# Side-chain preferences of a nanobody against a Mycoplasmatota thioredoxin family protein

The surface that this nanobody covers on its target, a thioredoxin family protein from Mycoplasmatota, combines a largely nonpolar helical stretch with neighbouring loops that offer a tyrosine ring and exposed backbone.

Target sequence: MSTKIKETTKSGIFPAITNDKQALVVFHQKNCGACIMLEPVLEKLVEKKDVVVYKVDIHNDMEYTREVGIQGTPTILVYEFGKLVNTLVGYRSLDQLLKAL

Starting nanobody: QVQLVESGGGLVQAGGSLRLSCAASGFTLSEYPAAWFRRAPGKEREFVAAIEADGDTTFYTDSVKGRFTISRDHAKNTVSLQMNSLRPEDTAVYYCATVRPGESDPYWGQGTRVTVSA

Structure prediction before any mutation:
């Protein structure tokens, strides 16, 4: 896993995300096939773009998961300088992520 | 009905090669990303290789990089995994998978068994 992709919880995201020009918060869980297929896409994304990825296992931070209202995994929140600008539910290809940034 | 069927598994000596194939029915596989995963005895399923719909963008787990090649055959509606320089650690059931954008559940095949003997 790239050093630009960090498995963490809410406390590891805020306020640090306000310093990131672009960031993703990716909610995932074990035994989620779409999450597994998304992982190599995220690795390639951080190689191509100056973007930080924060991964949150929904079972390791259930309070934050409920706060955001996560209905399925993966769920990808797109941030710019700490401000939420887009929400993507389900798997996305590299091209789709690049276009959403 | 959407189906994925893997084939090409078997017993091979270390250093040998196998070619796995994943045939799709009920849809055009090349319109979606496809991936190979594997499950070794007593372990969780792990990612091996993936190919995007464009056919040019590929991903590999580090342990197979340089040894395995994922590719598509549009005419046969298949995805293949060429496995060279096989090691005993590659022994697993290999699964083909695909997922549509916006979906959380991939379609999985039944798996094909690969055994690499020392």
């Amino acid at each position: 896993m790239s050093t630009k992709i960090k498995e963490t919880t809410k406390s590891g995201i805020f306020p640090a995300i306000t310093n990131d020009k672009q960031a993703l918060v990716v909610f995932h869980q074990k035994n989620c096939g779409a999450c597994i297929m998304l992982e190599p896409v995220l690795e390639k994304l951080v190689e191509k773009k100056d973007v930080v990825v924060y991964k949150v296992d929904i079972h390791n931070d259930m309070e934050y998961t409920r706060e955001v209202g996560i209905q399925g995994t993966p769920t990808i929140l797109v941030y710019e300088f700490g401000k939420l600008v887009n929400t993507l539910v389900g798997y996305r290809s590299l091209d789709q992520l690049l276009k959403a940034l | 009905q959407v189906q994925l069927v893997e084939s090409g598994g078997g017993l091979v000596q270390a250093g040998g090669s196998l070619r796995l194939s994943c045939a799709a029915s009920g849809f055009t596989l090349s319109e979606y990303p496809a991936a190979w995963f594997r499950r070794a005895p007593g372990k969780e399923r792990e990612f091996v290789a993936a190919i995007e719909a464009d056919g040019d963008t590929t991903f590999y787990t580090d342990s197979v990089k340089g040894r395995f090649t994922i590719s598509r055959d549009h005419a046969k509606n298949t995805v293949s995994l060429q496995m060279n320089s096989l090691r005993p650690e590659d022994t697993a059931v290999y699964y083909c998978a695909t997922v549509r954008p916006g979906e959380s559940d991939p379609y999985w095949g039944q798996g094909t068994r690969v055994t690499v003997s020392a």

The helical stretch includes target G33, A34, I36, M37, P40, V41 and K44, while the loops include Q71 to P74 and G90 to S93. Numbering is sequential along each chain and follows no antibody scheme. All structures and binding effects described here come from computation, not experiment. Each mutant is made from, and compared with, the best design so far, called the reference.

## 1. V99W

In CDR3, V99 rests against target M37 and Y91. With V99W, the predicted effect is strongly negative. No reliable pose emerges, so contacts cannot explain the result, although the indole may simply be too large for the space that valine fills.

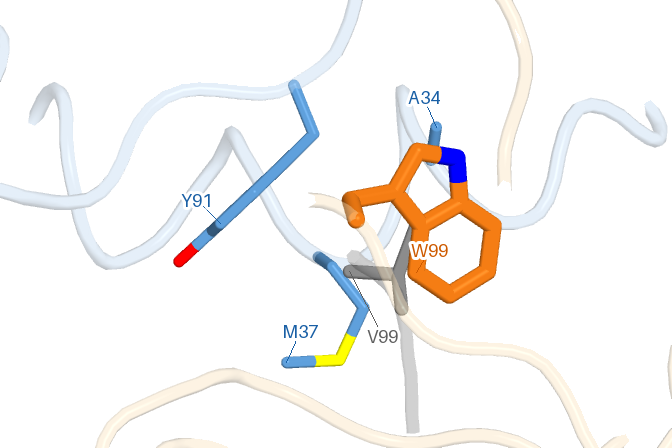
V99W beside target A34, M37 and Y91, with the old side chain gray, the new one orange and target residues blue. In every panel, a dashed line is a polar contact in that particular model; a bond that most other predictions lack is treated as absent in the text.

## 2. F59Y

F59Y adds a hydroxyl to a CDR2 ring that lies against target P40, V41 and K44. Computed binding is essentially unchanged. Tyrosine meets the same residues, suggesting that the ring makes the contact and the hydroxyl adds little. F59 stays.

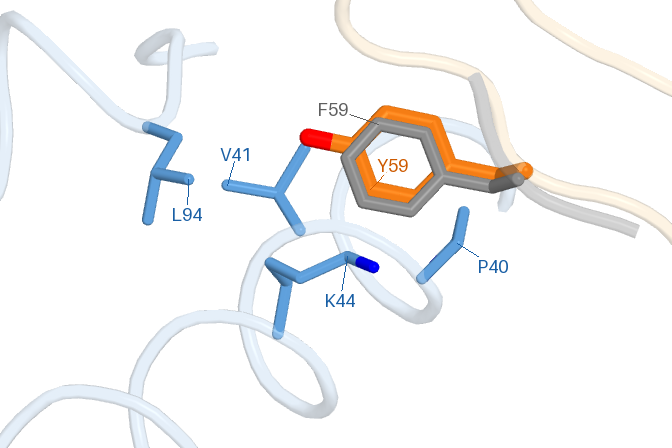
F59Y with target P40, V41, K44 and L94.

## 3. A34Y

The binder's A34, in CDR1, only grazes target M37, and A34Y greatly enlarges it. The mutant ranks about level with the reference and is not kept. Tyrosine also makes only glancing contact with M37, so the added bulk probably points away from the interface.

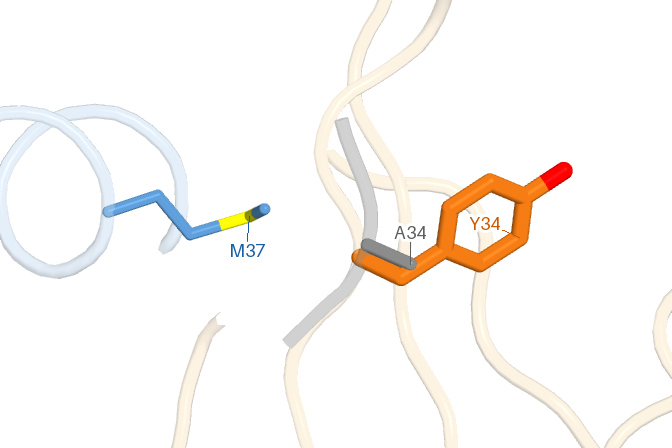
Binder change A34Y near target M37.

## 4. S104Y

S104Y replaces a CDR3 serine that hydrogen-bonds to the backbone of target T73. This mutant is predicted to bind better. The tyrosine lies across target G72, T73, V89 and G90, where the glycines leave backbone accessible to a flat ring. That broader packing appears to outweigh the lost hydrogen bond, and S104Y enters the reference.

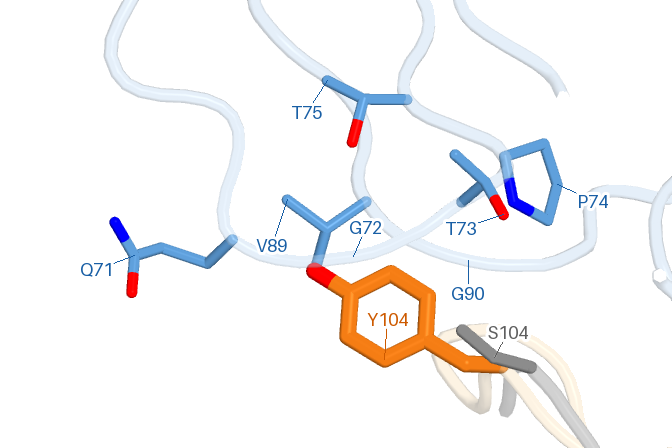
S104Y among target G72, T73, V89 and G90.

## 5. P106Y

Further along CDR3, P106 touches target G33. When P106Y is introduced, computed binding goes down. Tyrosine reaches target A34 and M37 as well as G33, and binder E52 gains a hydrogen bond to the backbone of target L94. These gains do not explain the decline; the large ring may be awkward to accommodate against the helix.

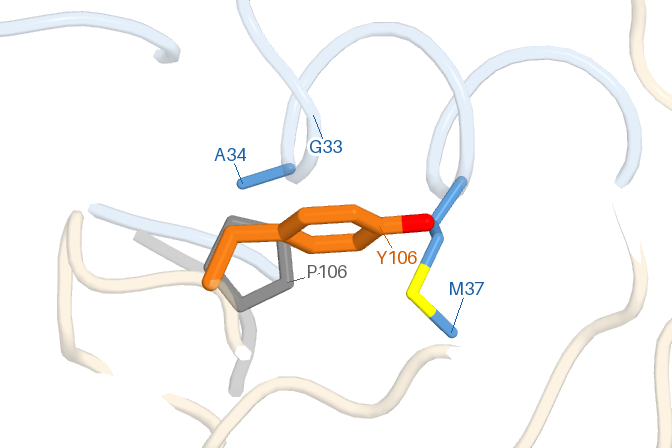
P106Y beside target G33, A34 and M37.

## 6. G102S

G102S adds a side chain where the CDR3 backbone hydrogen-bonds to that of target Y91. The predicted effect is neutral, and glycine is retained. Serine only brushes target V89 and R92, and both it and binder E103 lack the backbone bond to Y91. Binder P101 leaves target Q96 and binder Y104 leaves target G90, while framework F37 gains target G33. The loop seems able to rearrange at little net cost.

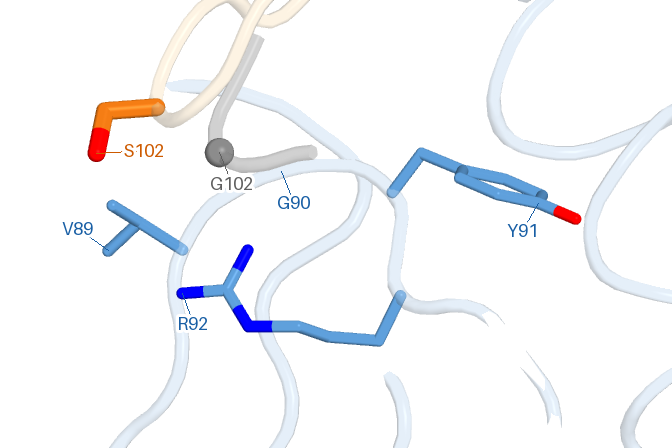
G102S with target V89, G90, Y91 and R92.

## 7. Y104T

Y104T puts a small polar residue in place of the ring covering target G72, T73, V89 and G90. The mutant ranks worse. Threonine keeps G72 and T73 but falls short of V89 and G90, which suggests that spanning both segments matters.

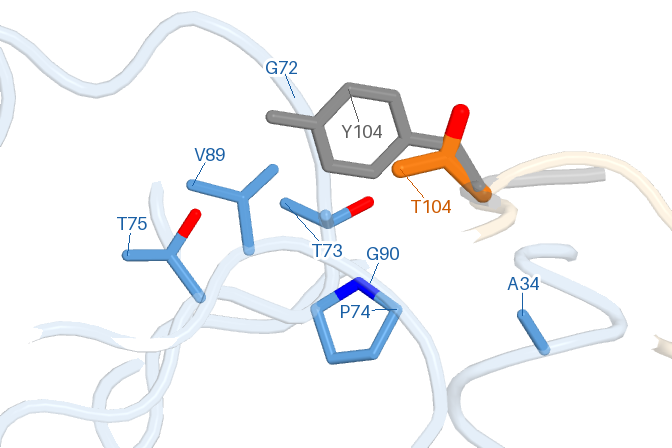
Y104T near target G72, T73, V89 and G90.

## 8. Y104E

Y104E exchanges the same ring, with the same contacts, for a flexible acid. The predicted effect is negative. Glutamate touches only target G72 and T73, and binder A35 loses target M37. A carboxylate, which is costly to remove from water, is probably a poor substitute for an aromatic face.

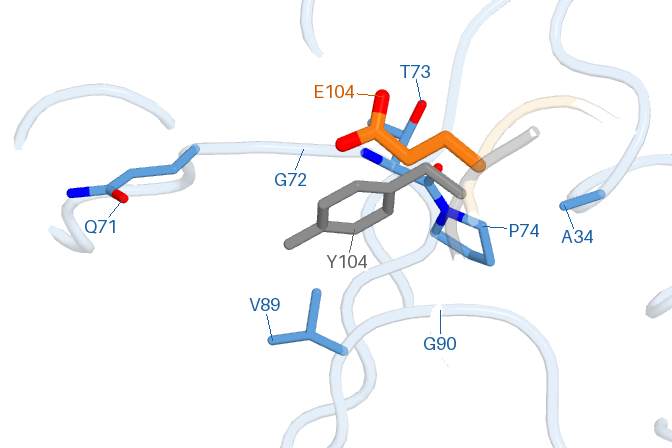
Y104E with target G72, T73, V89 and G90.

## 9. G102M

G102M places a long nonpolar side chain on the glycine that pairs with the backbone of target Y91. Computed binding holds steady, and the reference stands. Methionine skims target V89 and R92, with the same losses and gain as serine. The shared pattern suggests that the rearrangement follows from removing glycine, and that size alone is tolerated.

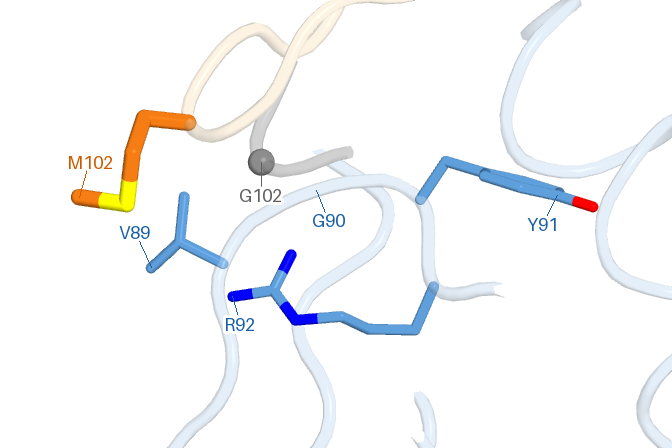
G102M alongside target V89, G90, Y91 and R92.

## 10. P106L

P106L substitutes leucine for the proline that meets target G33. Computed binding goes up, and the change joins S104Y in the reference. Leucine covers target G33, A34 and M37. Because tyrosine reaches these same residues yet ranks worse than proline, the benefit probably lies in how a smaller, aliphatic side chain fits this nonpolar patch.

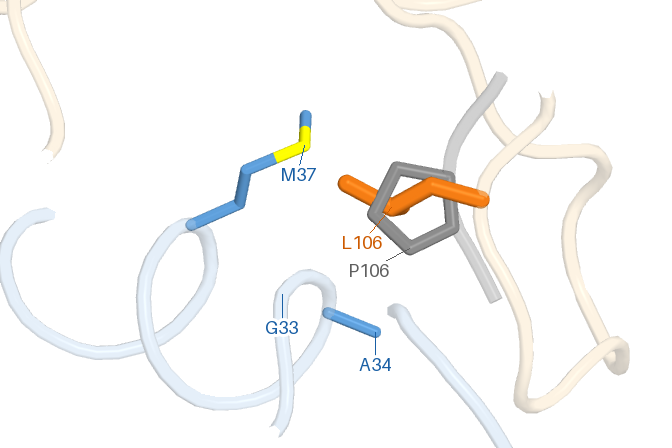
P106L against target G33, A34 and M37.

## 11. L106I

L106I swaps the leucine on target G33, A34 and M37 for its isomer. The mutant is predicted to bind worse. Isoleucine retains only G33, although binder F47 picks up target P40. Branching closer to the backbone apparently keeps the side chain from covering the patch.

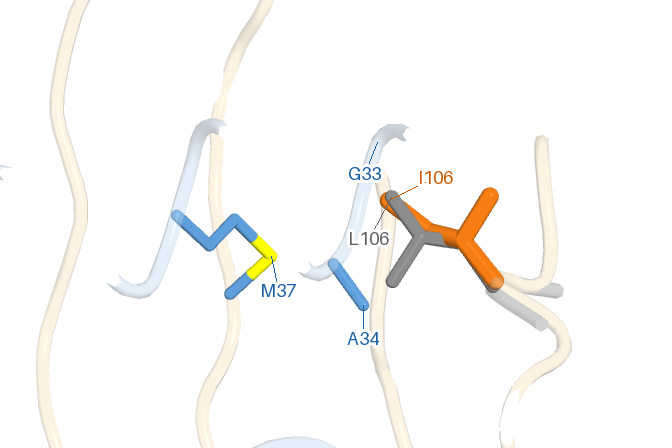
L106I with target G33, A34 and M37.

## 12. F59W

F59W enlarges the ring that contacts target P40, V41 and K44. The ranking hardly moves, so phenylalanine remains. Tryptophan keeps only P40, while binder F37 and E52 lose contact with target M37 and S93, respectively. The contacts do not show why these losses carry no clear penalty.

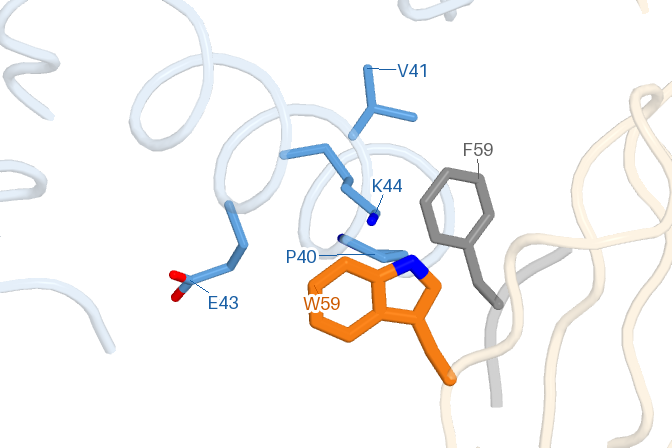
F59W beside target P40, V41, E43 and K44.

## 13. Y104D

In the current reference, binder Y104 touches target Q71 as well as G72, T73, V89 and G90. With Y104D, computed binding goes down sharply. All of that packing gives way to a backbone hydrogen bond with target A34, and binder F47 gains target P40. The short acid probably both uncovers the patch and shifts the loop.

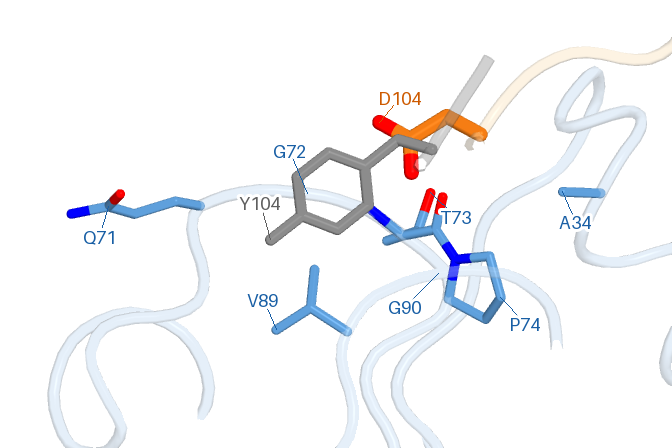
Y104D among target A34, Q71, G72, T73, V89 and G90.

## 14. P33A

P33A replaces a CDR1 proline lying against target M37 and Y91. The predicted effect is strongly positive, and the change is carried forward. Alanine itself touches only Y91, but binder F47 gains target P40 and binder E52 bonds to the backbone of target L94. Removing the rigid proline may let neighbouring residues settle better, though each gained contact also appears in mutants that rank worse.

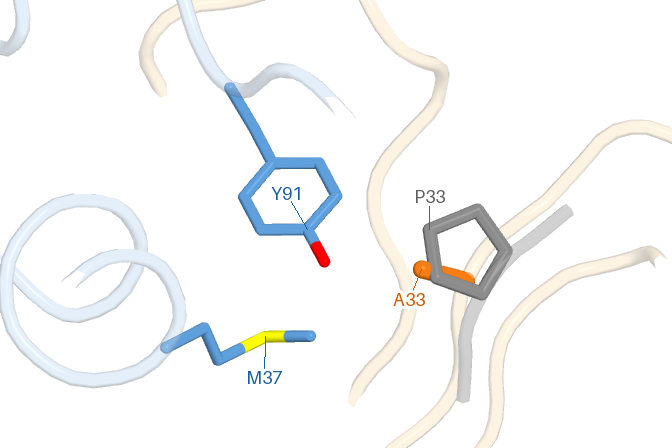
P33A next to target M37 and Y91.

## 15. G102R

G102R brings a positive charge to the position whose backbone bonds with target Y91. This mutant ranks far worse. The arginine sits close to target R92. Binder F47, P101 and E103 lose target P40, Q96 and Y91, respectively, while binder F37 gains target G33. Since serine and methionine disturb the loop similarly without penalty in an earlier reference, charge repulsion is the likeliest cause.

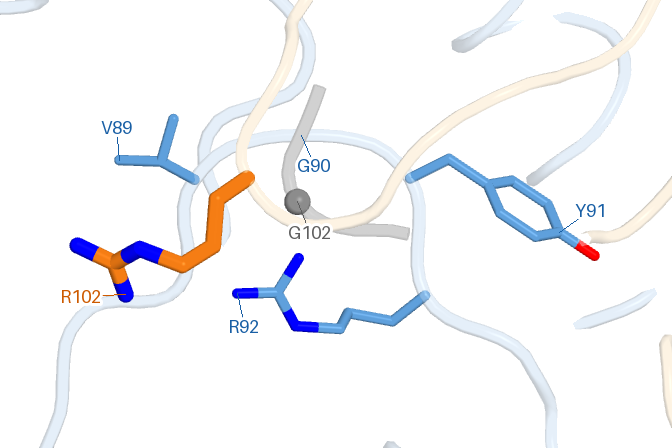
G102R near target V89, G90, Y91 and R92.

## 16. L106G

L106G removes the side chain that covers target G33, A34 and M37. Computed binding goes down. Glycine makes no lasting contact, and new contacts from binder F59, V99 and P101 to target L94, A34 and Y91, respectively, appear not to compensate. This supports a direct packing role for leucine.

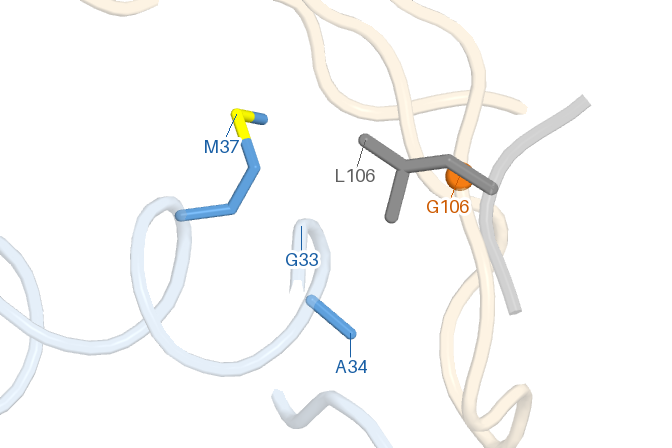
L106G beside target G33, A34 and M37.

## 17. A50D

A50D puts an acid on a CDR2 position that scarcely reaches target M37. The predicted effect is negative. Aspartate now presses against M37, and binder F47 loses target P40. The closer contact probably shields a charge from water without offering it a polar partner.

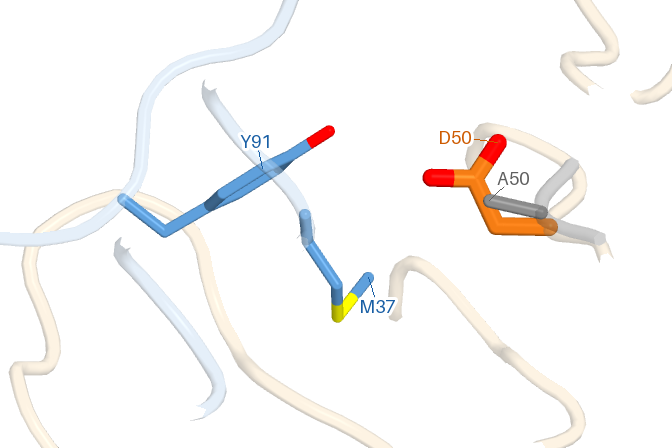
A50D with target M37 and Y91.

## 18. E52L

E52L replaces a CDR2 glutamate that touches target S93 and hydrogen-bonds to target Y91 and the backbone of L94. The mutant is predicted to bind worse. Leucine, whose side chain cannot form those bonds, meets target V41 instead. Binder A50 and T57 gain target M37 and K44, but binder F37, F47 and F59 lose target M37, P40 and V41, respectively. The glutamate's bonds probably help to position the surrounding nonpolar contacts.

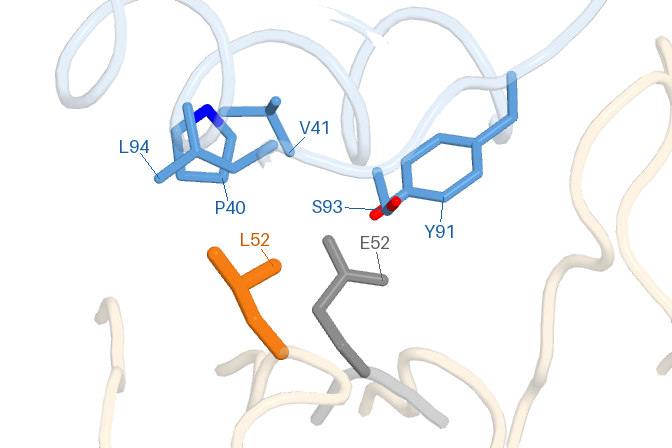
E52L among target V41, Y91, S93 and L94.

## What the target wants from a binder

The best design of the series is P33A+S104Y+P106L, which ranks far better than the start and has a confidently modelled interface.

Final nanobody: QVQLVESGGGLVQAGGSLRLSCAASGFTLSEYAAAWFRRAPGKEREFVAAIEADGDTTFYTDSVKGRFTISRDHAKNTVSLQMNSLRPEDTAVYYCATVRPGEYDLYWGQGTRVTVSA

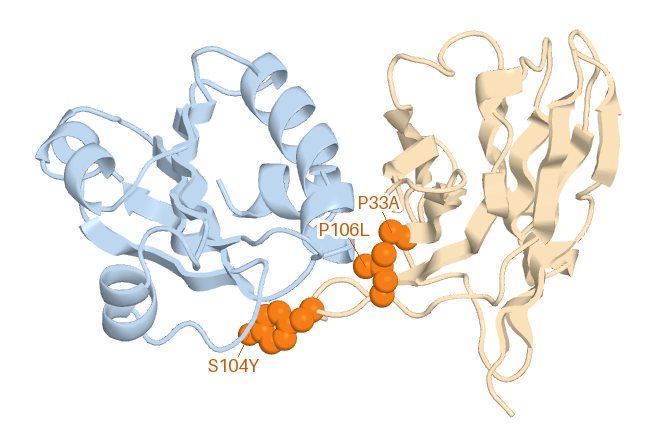
The whole final complex, with the target pale blue, the binder pale orange and the side chains that differ from the start as orange spheres.

Along the target helix, the predictions favor nonpolar side chains of suitable shape. Binder A35, F37, V99 and L106 surround target M37, while binder F47 and F59 cover target P40. Leucine is preferred at binder position 106 over proline, isoleucine, tyrosine and glycine, whereas position 59 accepts any of the aromatics tried. Position 33 favors alanine over proline.

At the target loops, the predictions favor a tyrosine at binder position 104, spanning target Q71 to T73 and V89 to G90, and a hydrogen-bonding glutamate at position 52. Binder G102 and E103 pair with the backbone of target Y91, although uncharged replacements at 102 lose those bonds at little computed cost.

The binder changes to avoid, on these predictions, are tryptophan at 99, small or acidic residues at 104, leucine at 52, an acid at 50 against target M37, and a positive charge at 102 beside target R92.